# Editing a minibinder against dynein axonemal light chain 4

The target was dynein axonemal light chain 4 from Hexamitidae.

Target sequence: MSDDEDDYLKSMNYPLVIDCDMPEEERVDALEFCVTACEKFPTDPSQCAKVIKDQLDKKFGQSFHVCVGTAYGFAVDNELHHKLHMAYGLLGVLAFKG

Starting binder sequence: GEVTVTKDGDRSSIHIPQKGTGEEIYLPTPADWDIEVSEEDGDTVITIWKTYEDGRTDILIVRDSKNENGERVLEFSYVTEHN

In silico complex, binder last:
Amino acid sequence: MSDDEDDYLKSMNYPLVIDCDMPEEERVDALEFCVTACEKFPTDPSQCAKVIKDQLDKKFGQSFHVCVGTAYGFAVDNELHHKLHMAYGLLGVLAFKG
Amino acid sequence: GEVTVTKDGDRSSIHIPQKGTGEEIYLPTPADWDIEVSEEDGDTVITIWKTYEDGRTDILIVRDSKNENGERVLEFSYVTEHN
Repeated sequence: MSDDEDDYLKSMNYPLVIDCDMPEEERVDALEFCVTACEKFPTDPSQCAKVIKDQLDKKFGQSFHVCVGTAYGFAVDNELHHKLHMAYGLLGVLAFKG
Repeated sequence: GEVTVTKDGDRSSIHIPQKGTGEEIYLPTPADWDIEVSEEDGDTVITIWKTYEDGRTDILIVRDSKNENGERVLEFSYVTEHN
């Protein structure tokens, strides 16, 4: 990896909230869960998604759906609740309840 | 690649591969939800649902499509049906 690419990746290692309709107390914890997981598993989206879902379900009750991946967009229909859509570096995270 | 479903304890993980880039999308689901993978108009469609004892069905639909710019977009729809 070049020094320029390493600097670019470091500048992208911060949360960017794209959309959120969670209550404030839920939003704060959910964002922390997402950021912590992305920092721990930056190259393992599967583990990242599982950890985020586990933490959300445990704290706020069933049943969150969590999608993690790279290089994609999300389009979300109007019936989703407790939605958090964020980016962390190159990872995209979408969490929501039904 | 193709969409795959992997059992992992009391969960299923849905792996949606990205064509041409090797990048991947993961969606863990509860093991007691049902999963069906189908194709509609060339798009892969993943339907994930649970029917409860009272007859209500929660349905999550994930469609792997492209927008008008040709960019990959996962479309999420959630529907609750009552019987």

All structures and binding outcomes here were predicted by computer, and none was measured.

## Design 1: R11->L and Y26->P

In the starting binder, the first parent, R11 formed a salt bridge with target D54 and lay against target K53. Binder Y26 rested on target P45 and S46 and shared a backbone hydrogen bond with target V68.

On this prediction, the edits would make binding far weaker, so the parent stayed. The variant could not be placed reliably. Leucine cannot form a salt bridge, and proline lacks the amide hydrogen used in strand pairing, so either edit could have been responsible.

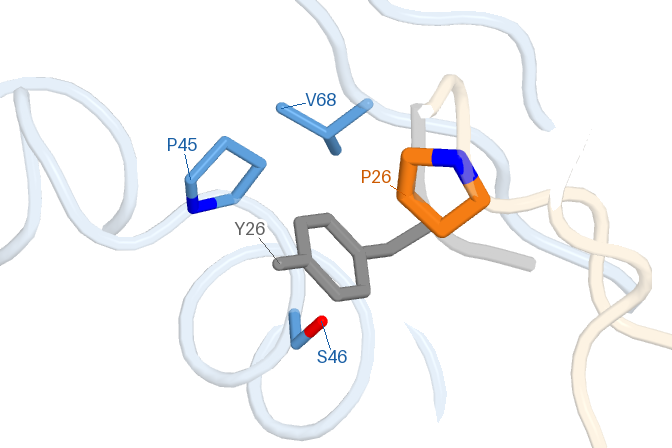
Y26->P beside target P45, S46 and V68, with the old side chain gray, the new one orange and target residues blue. Dashes in these pictures mark polar contacts in a single prediction; the text counts only contacts that most of the models share.

## Design 2: S13->W and Y78->L

Binder S13, on strand 2, only grazed target K50, while Y78, on strand 7, packed against target L80 and G98.

The variant showed a large loss of predicted affinity and was dropped. No dependable bound arrangement emerged. Tryptophan may have crowded the target helix, or leucine may have covered the tyrosine's site poorly.

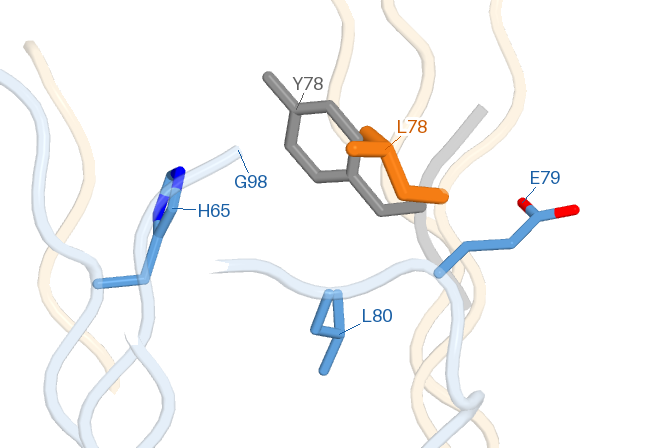
Y78->L with target H65, E79, L80 and G98.

## Design 3: R72->A and V73->M

On binder strand 7, R72 shared a backbone hydrogen bond with target G73, and V73 touched target A75.

Predicted binding held about level, and the parent was retained. A72 kept the bond and touched target Y72, while M73 spread over target G73, F74 and A75. Binder E23 lost its packing on target T70. A backbone bond needs no particular side chain, which may explain why alanine was tolerated.

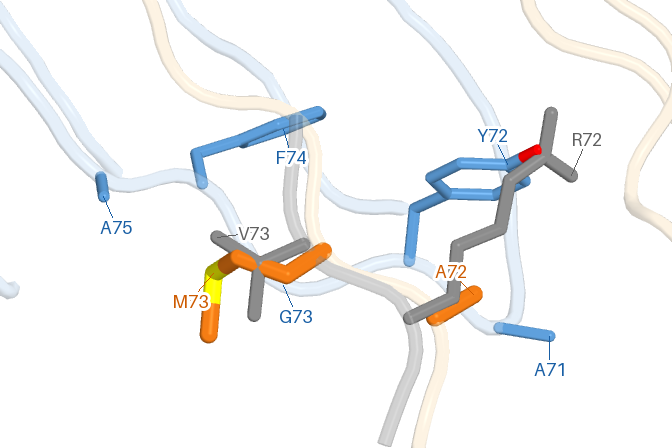
V73->M and R72->A with target A71, Y72, G73, F74 and A75.

## Design 4: S13->L and E23->N

Binder S13 scarcely reached target K50. E23, on strand 3, hydrogen-bonded to target T70 and packed against it.

The modelled interface was plausibly far more stable, and this design became the parent. L13 packed against target S46 and K50, while N23 kept both contacts with target T70 and added target A71. Binder E24 gained backbone hydrogen bonds to target T70, and binder R11 reached target K50. Leucine probably covered the lysine's hydrocarbon stem, and the shorter, neutral asparagine may have let strand 3 settle closer.

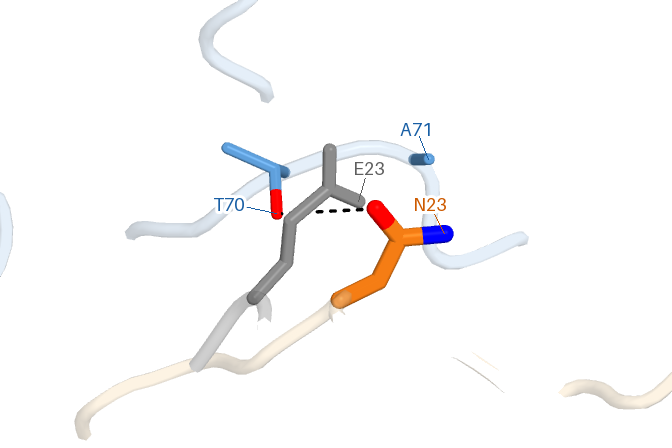
E23->N with target T70 and A71.

## Design 5: D8->E and N23->E

Binder D8, on strand 1, formed a salt bridge with target K50. N23 hydrogen-bonded to target T70 and lay against target T70 and A71.

With these edits, contact was expected to weaken, so neither was kept. E8 preserved the salt bridge, but E23 merely packed on target T70. Binder E24 lost a hydrogen bond to that threonine, and I25 lost target G69. This suggested that asparagine suited the target loop better, although the longer acid at position 8 may also have mattered.

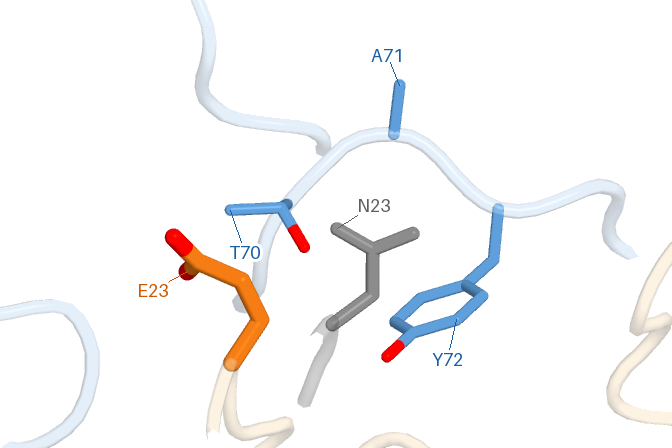
N23->E with target T70, A71 and Y72.

## Design 6: L27->P and L74->I

Binder L27 touched target C67. L74 lay against target Y72 and F74, with its backbone hydrogen-bonded to target G73 and A75.

By this prediction, binding would be much weaker, and the parent stood. The binder's position was too uncertain to assign contacts. Proline probably disrupted strand 3, though isoleucine's branch near the backbone could also have fitted badly on strand 7.

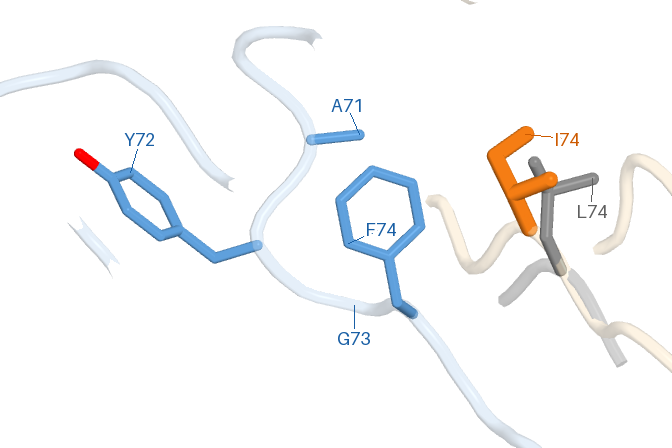
L74->I with target A71, Y72, G73 and F74.

## Design 7: R11->K and W33->L

Binder R11 formed a salt bridge with target D54 and touched target K50. W33, in a binder loop, leaned on target H65.

Predicted affinity fell sharply, and the variant was set aside. K11 touched target K53 but made no salt bridge, and L33 found no lasting contact. Binder E24, F76 and S77 also lost interactions. Arginine's reach and tryptophan's broad ring may have supplied what charge and hydrophobicity alone could not.

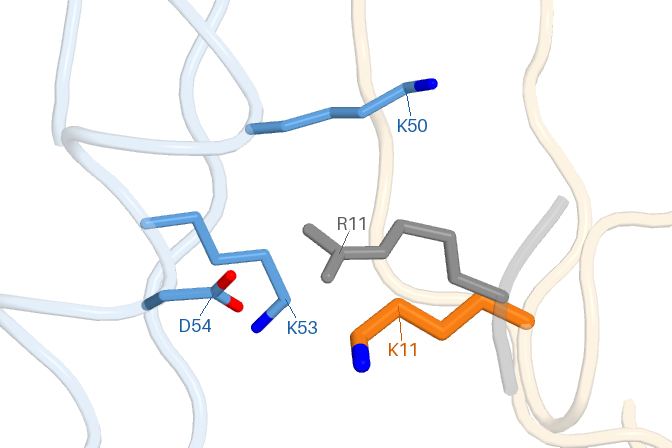
R11->K with target K50, K53 and D54.

## Design 8: I16->V and Y78->K

Binder I16, on strand 2, brushed target Y72, and Y78 rested on target L80 and G98.

Computed binding worsened greatly, leaving the parent in place. V16 still brushed target Y72, while K78 touched target L80 and hydrogen-bonded to the backbone of target G98. Binder L27 and V73 gained packing, and E24 lost a hydrogen bond to target T70. These contacts did not explain so large a drop.

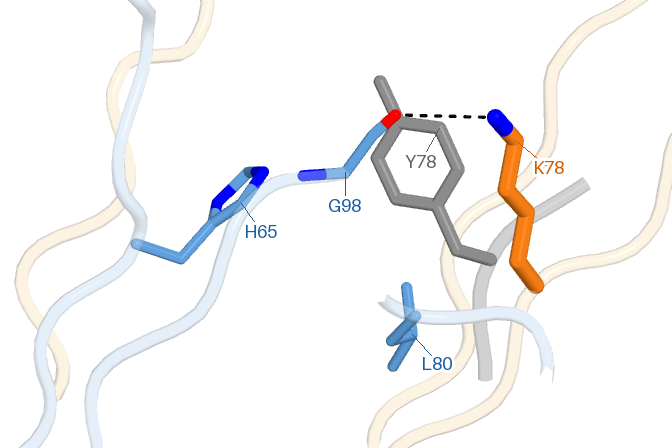
Y78->K with target H65, L80 and G98.

## Design 9: Y26->T and F76->W

Binder Y26 covered target P45 and S46 and paired with the backbone of target V68. F76 sat among target C67, F74, L94 and F96, making backbone hydrogen bonds with target A75 and D77.

The predicted interface was plausibly much less stable, and both edits were discarded. No trustworthy pose was found. Tryptophan may have been too large for the hydrophobic site, while threonine could have left the target helix uncovered.

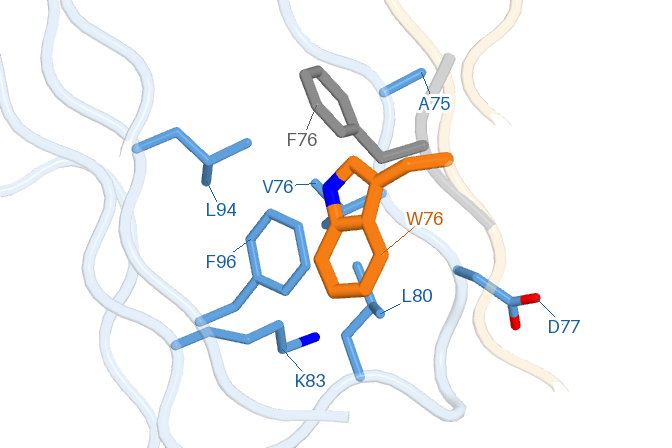
F76->W, laid onto the parent's pose, with target A75, V76, D77, L80, K83, L94 and F96.

## Design 10: E24->D and R72->L

Binder E24 used its backbone to hydrogen-bond with target T70, and R72 now made only glancing contact with target G73.

Once both were changed, the hold on the target was expected to weaken, so the parent remained. D24 kept only the backbone-to-backbone bond, and L72 grazed target F74. Binder N23 and I25 lost packing on target T70 and G69, respectively. Aspartate, a poor strand former, may have unsettled this stretch.

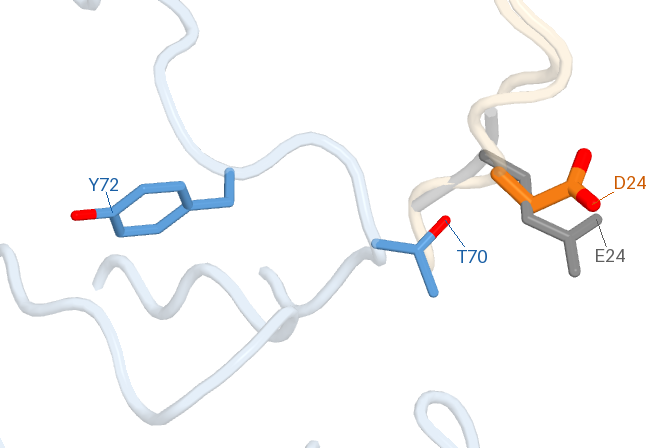
E24->D with target T70 and Y72.

## Design 11: E75->D and F76->Y

Binder E75 lightly touched target A75, while F76 occupied the site lined by target C67, F74, L94 and F96.

On this prediction, the pair would weaken binding severely, and it was not kept. The complex could not be modelled with confidence. Burying tyrosine's hydroxyl among nonpolar residues may have been costly, and aspartate may have destabilized strand 7.

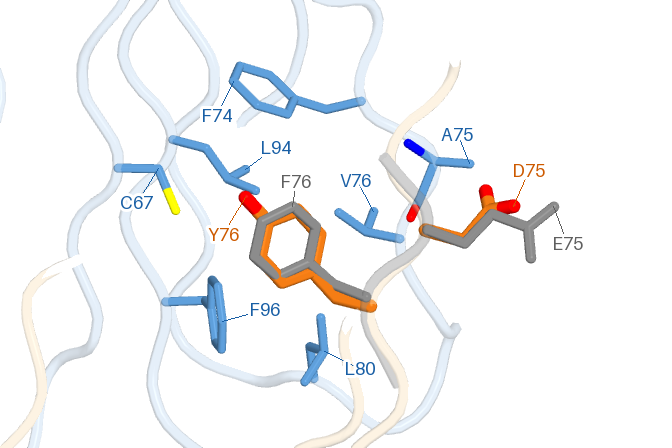
F76->Y and E75->D, laid onto the parent's pose, with target C67, F74, A75, V76, L80, L94 and F96.

## Design 12: D8->K and E75->D

Binder D8 paired its charge with target K50, and E75 just reached target A75.

This variant brought a steep loss of predicted affinity and was rejected. K8 had no steady partner, and D75 grazed target D77. Binder R11 and L13 both lost target K50, and N23 lost its hydrogen bond to target T70. Repulsion between the lysines was a likely cause, though E75->D could have contributed.

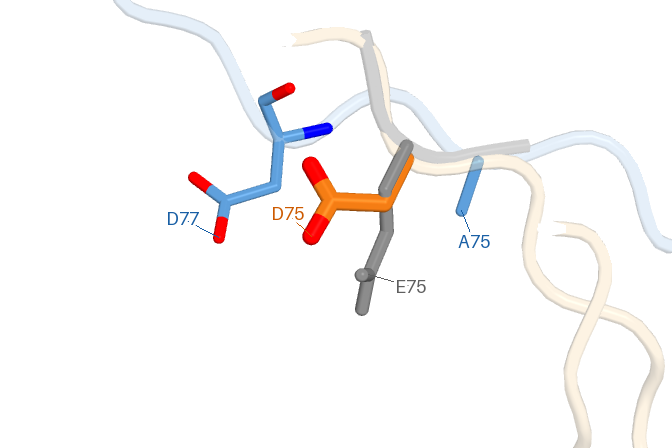
E75->D with target A75 and D77.

## Design 13: P17->Y and S77->R

The backbone of binder P17, on strand 2, hydrogen-bonded to target Y72. S77, on strand 7, lay against target D77.

Modelled binding stayed about the same, and the parent was unchanged. Y17 made no persistent contact, and R77 only skimmed target D77 and L80. The lost hydrogen bond seemed dispensable, unless the edits offset each other.

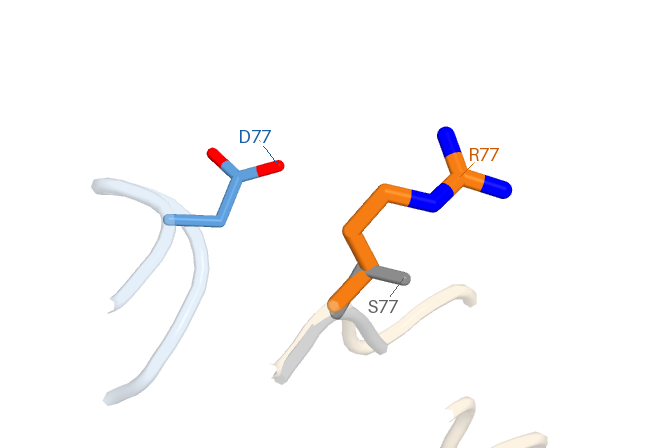
S77->R with target D77.

## Design 14: L74->Q and E75->D

Binder L74 packed against target Y72 and F74 and paired with the backbone of target G73 and A75. E75 had marginal contact with target A75.

The computed interface looked far less stable, so the edits were dropped. Q74 lost the backbone bonds and only brushed target F74 and A75, while D75 had no stable contact. A polar amide probably suited this aromatic surface poorly, but E75->D had also been present in two earlier large losses.

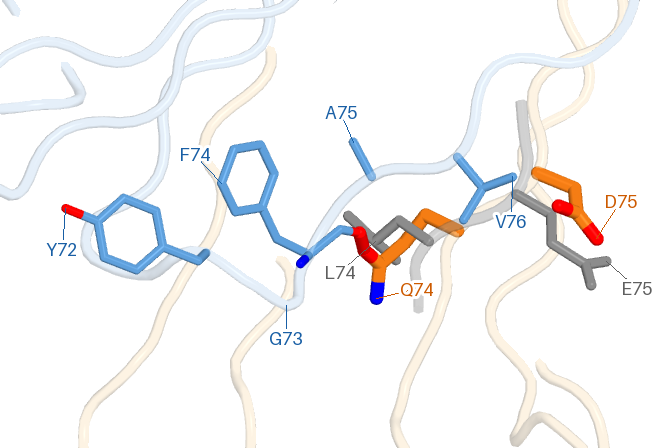
L74->Q and E75->D with target Y72, G73, F74, A75 and V76.

## Design 15: I25->F and E75->K

Binder I25, on strand 3, packed against target C67, G69, Y72 and F74. E75 sat at the edge of contact with target A75.

With both edits applied, contact was expected to strengthen, and this design became the parent. F25 lay on target C67, G69 and F74, while K75 still only grazed target A75. Binder V73 gained that alanine, and N23 lost its hydrogen bond to target T70. A flat ring may have better filled the space above the target glycine. Lysine could instead have helped through charge, with target D77 nearby.

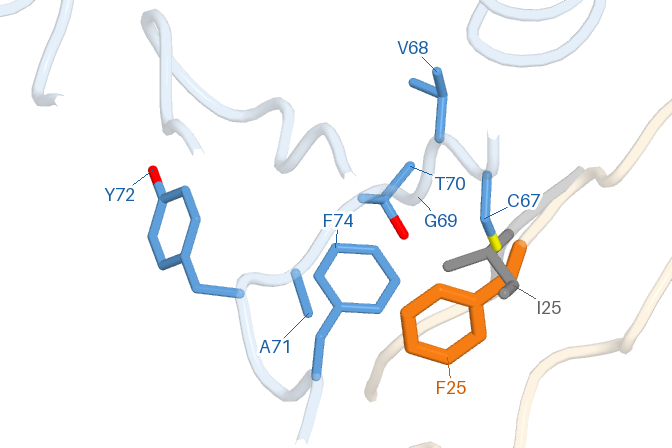
I25->F with target C67, V68, G69, T70, A71, Y72 and F74.

## Design 16: R72->W and S77->R

Binder R72 faintly touched target G73, and S77 rested against target D77.

According to the prediction, these edits would make binding stronger, and both passed into the new parent. W72 and R77 made the same contacts as the residues they replaced. Binder N23 regained its hydrogen bond to target T70, and F25 reached target A71. Arginine may have complemented target D77, but no salt bridge appeared, and the same edit brought no gain alongside P17->Y. The source of the improvement remained unclear.

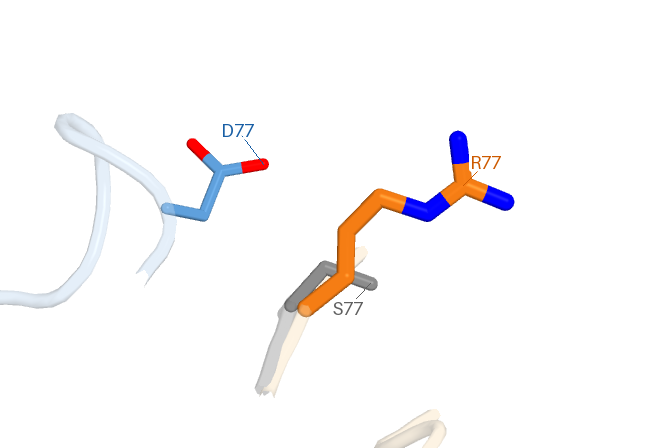
S77->R with target D77.

## Design 17: E24->Q and Y78->E

Binder E24 made backbone hydrogen bonds to target T70, and Y78 lay against target G98.

The variant lost predicted affinity, and the parent was kept. Q24 preserved the bonds, while E78 packed against target L80 and F96 and made a backbone hydrogen bond to target N78. The contacts gave no clear reason, although a charge beside nonpolar residues may have been unfavorable.

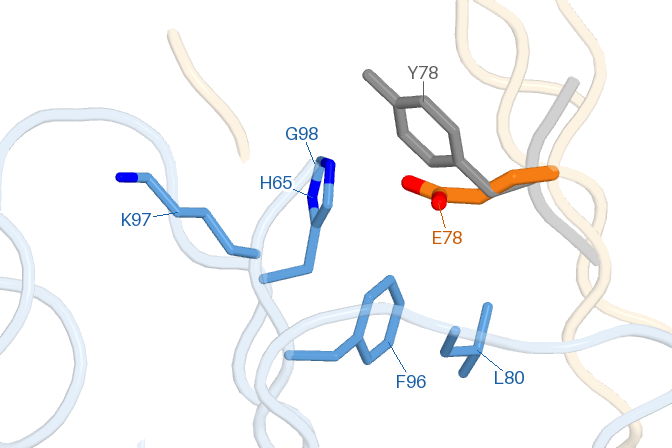
Y78->E with target H65, L80, F96, K97 and G98.

## The resulting binder

Design 16 ranked best overall, with predicted binding far better than the start. It carried S13->L, E23->N, I25->F, R72->W, E75->K and S77->R.

Final binder sequence: GEVTVTKDGDRSLIHIPQKGTGNEFYLPTPADWDIEVSEEDGDTVITIWKTYEDGRTDILIVRDSKNENGEWVLKFRYVTEHN

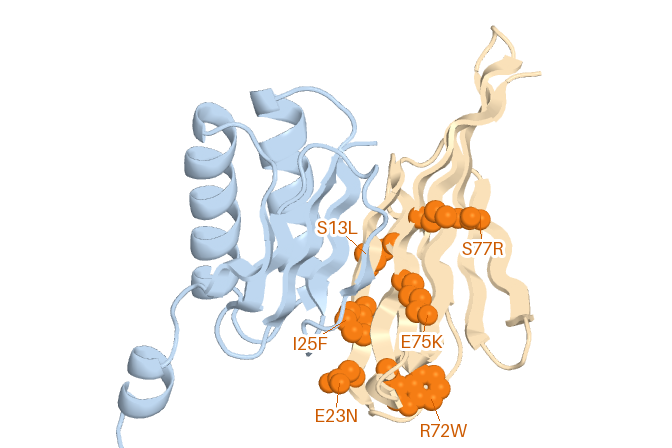
The whole final complex, with the target pale blue, the binder pale orange and side chains that differ from the start as orange spheres.

## What this target wants from a binder

Because edits came in pairs, preferences at single positions remained inferences. The predictions favored backbone pairing along two binder strands: E24 and Y26 with target T70 and V68, and L74 and F76 with target G73, A75 and D77. They also favored nonpolar cover over target C67, F74, L94 and F96, supplied by phenylalanine at binder positions 25 and 76 and leucine at 27 and 74.

Against the target helix, the preferred binder had an acid at 8 for target K50, arginine at 11 for target D54, leucine at 13 and tyrosine at 26. Elsewhere it had a small neutral amide at 23 and aromatic rings at 33 and 78. Binder positions 72, 73 and 77 accepted more variety, and the best design was positively charged at 75 and 77.

The predictions disfavored designs with a new proline in binder strand 3, aspartate at 24 or 75, lysine at 8 or 11, or a replacement for W33, L74, F76 or Y78. Even conservative exchanges at 74 and 76 accompanied large predicted losses, suggesting that this surface needed a close match in shape as well as hydrophobicity.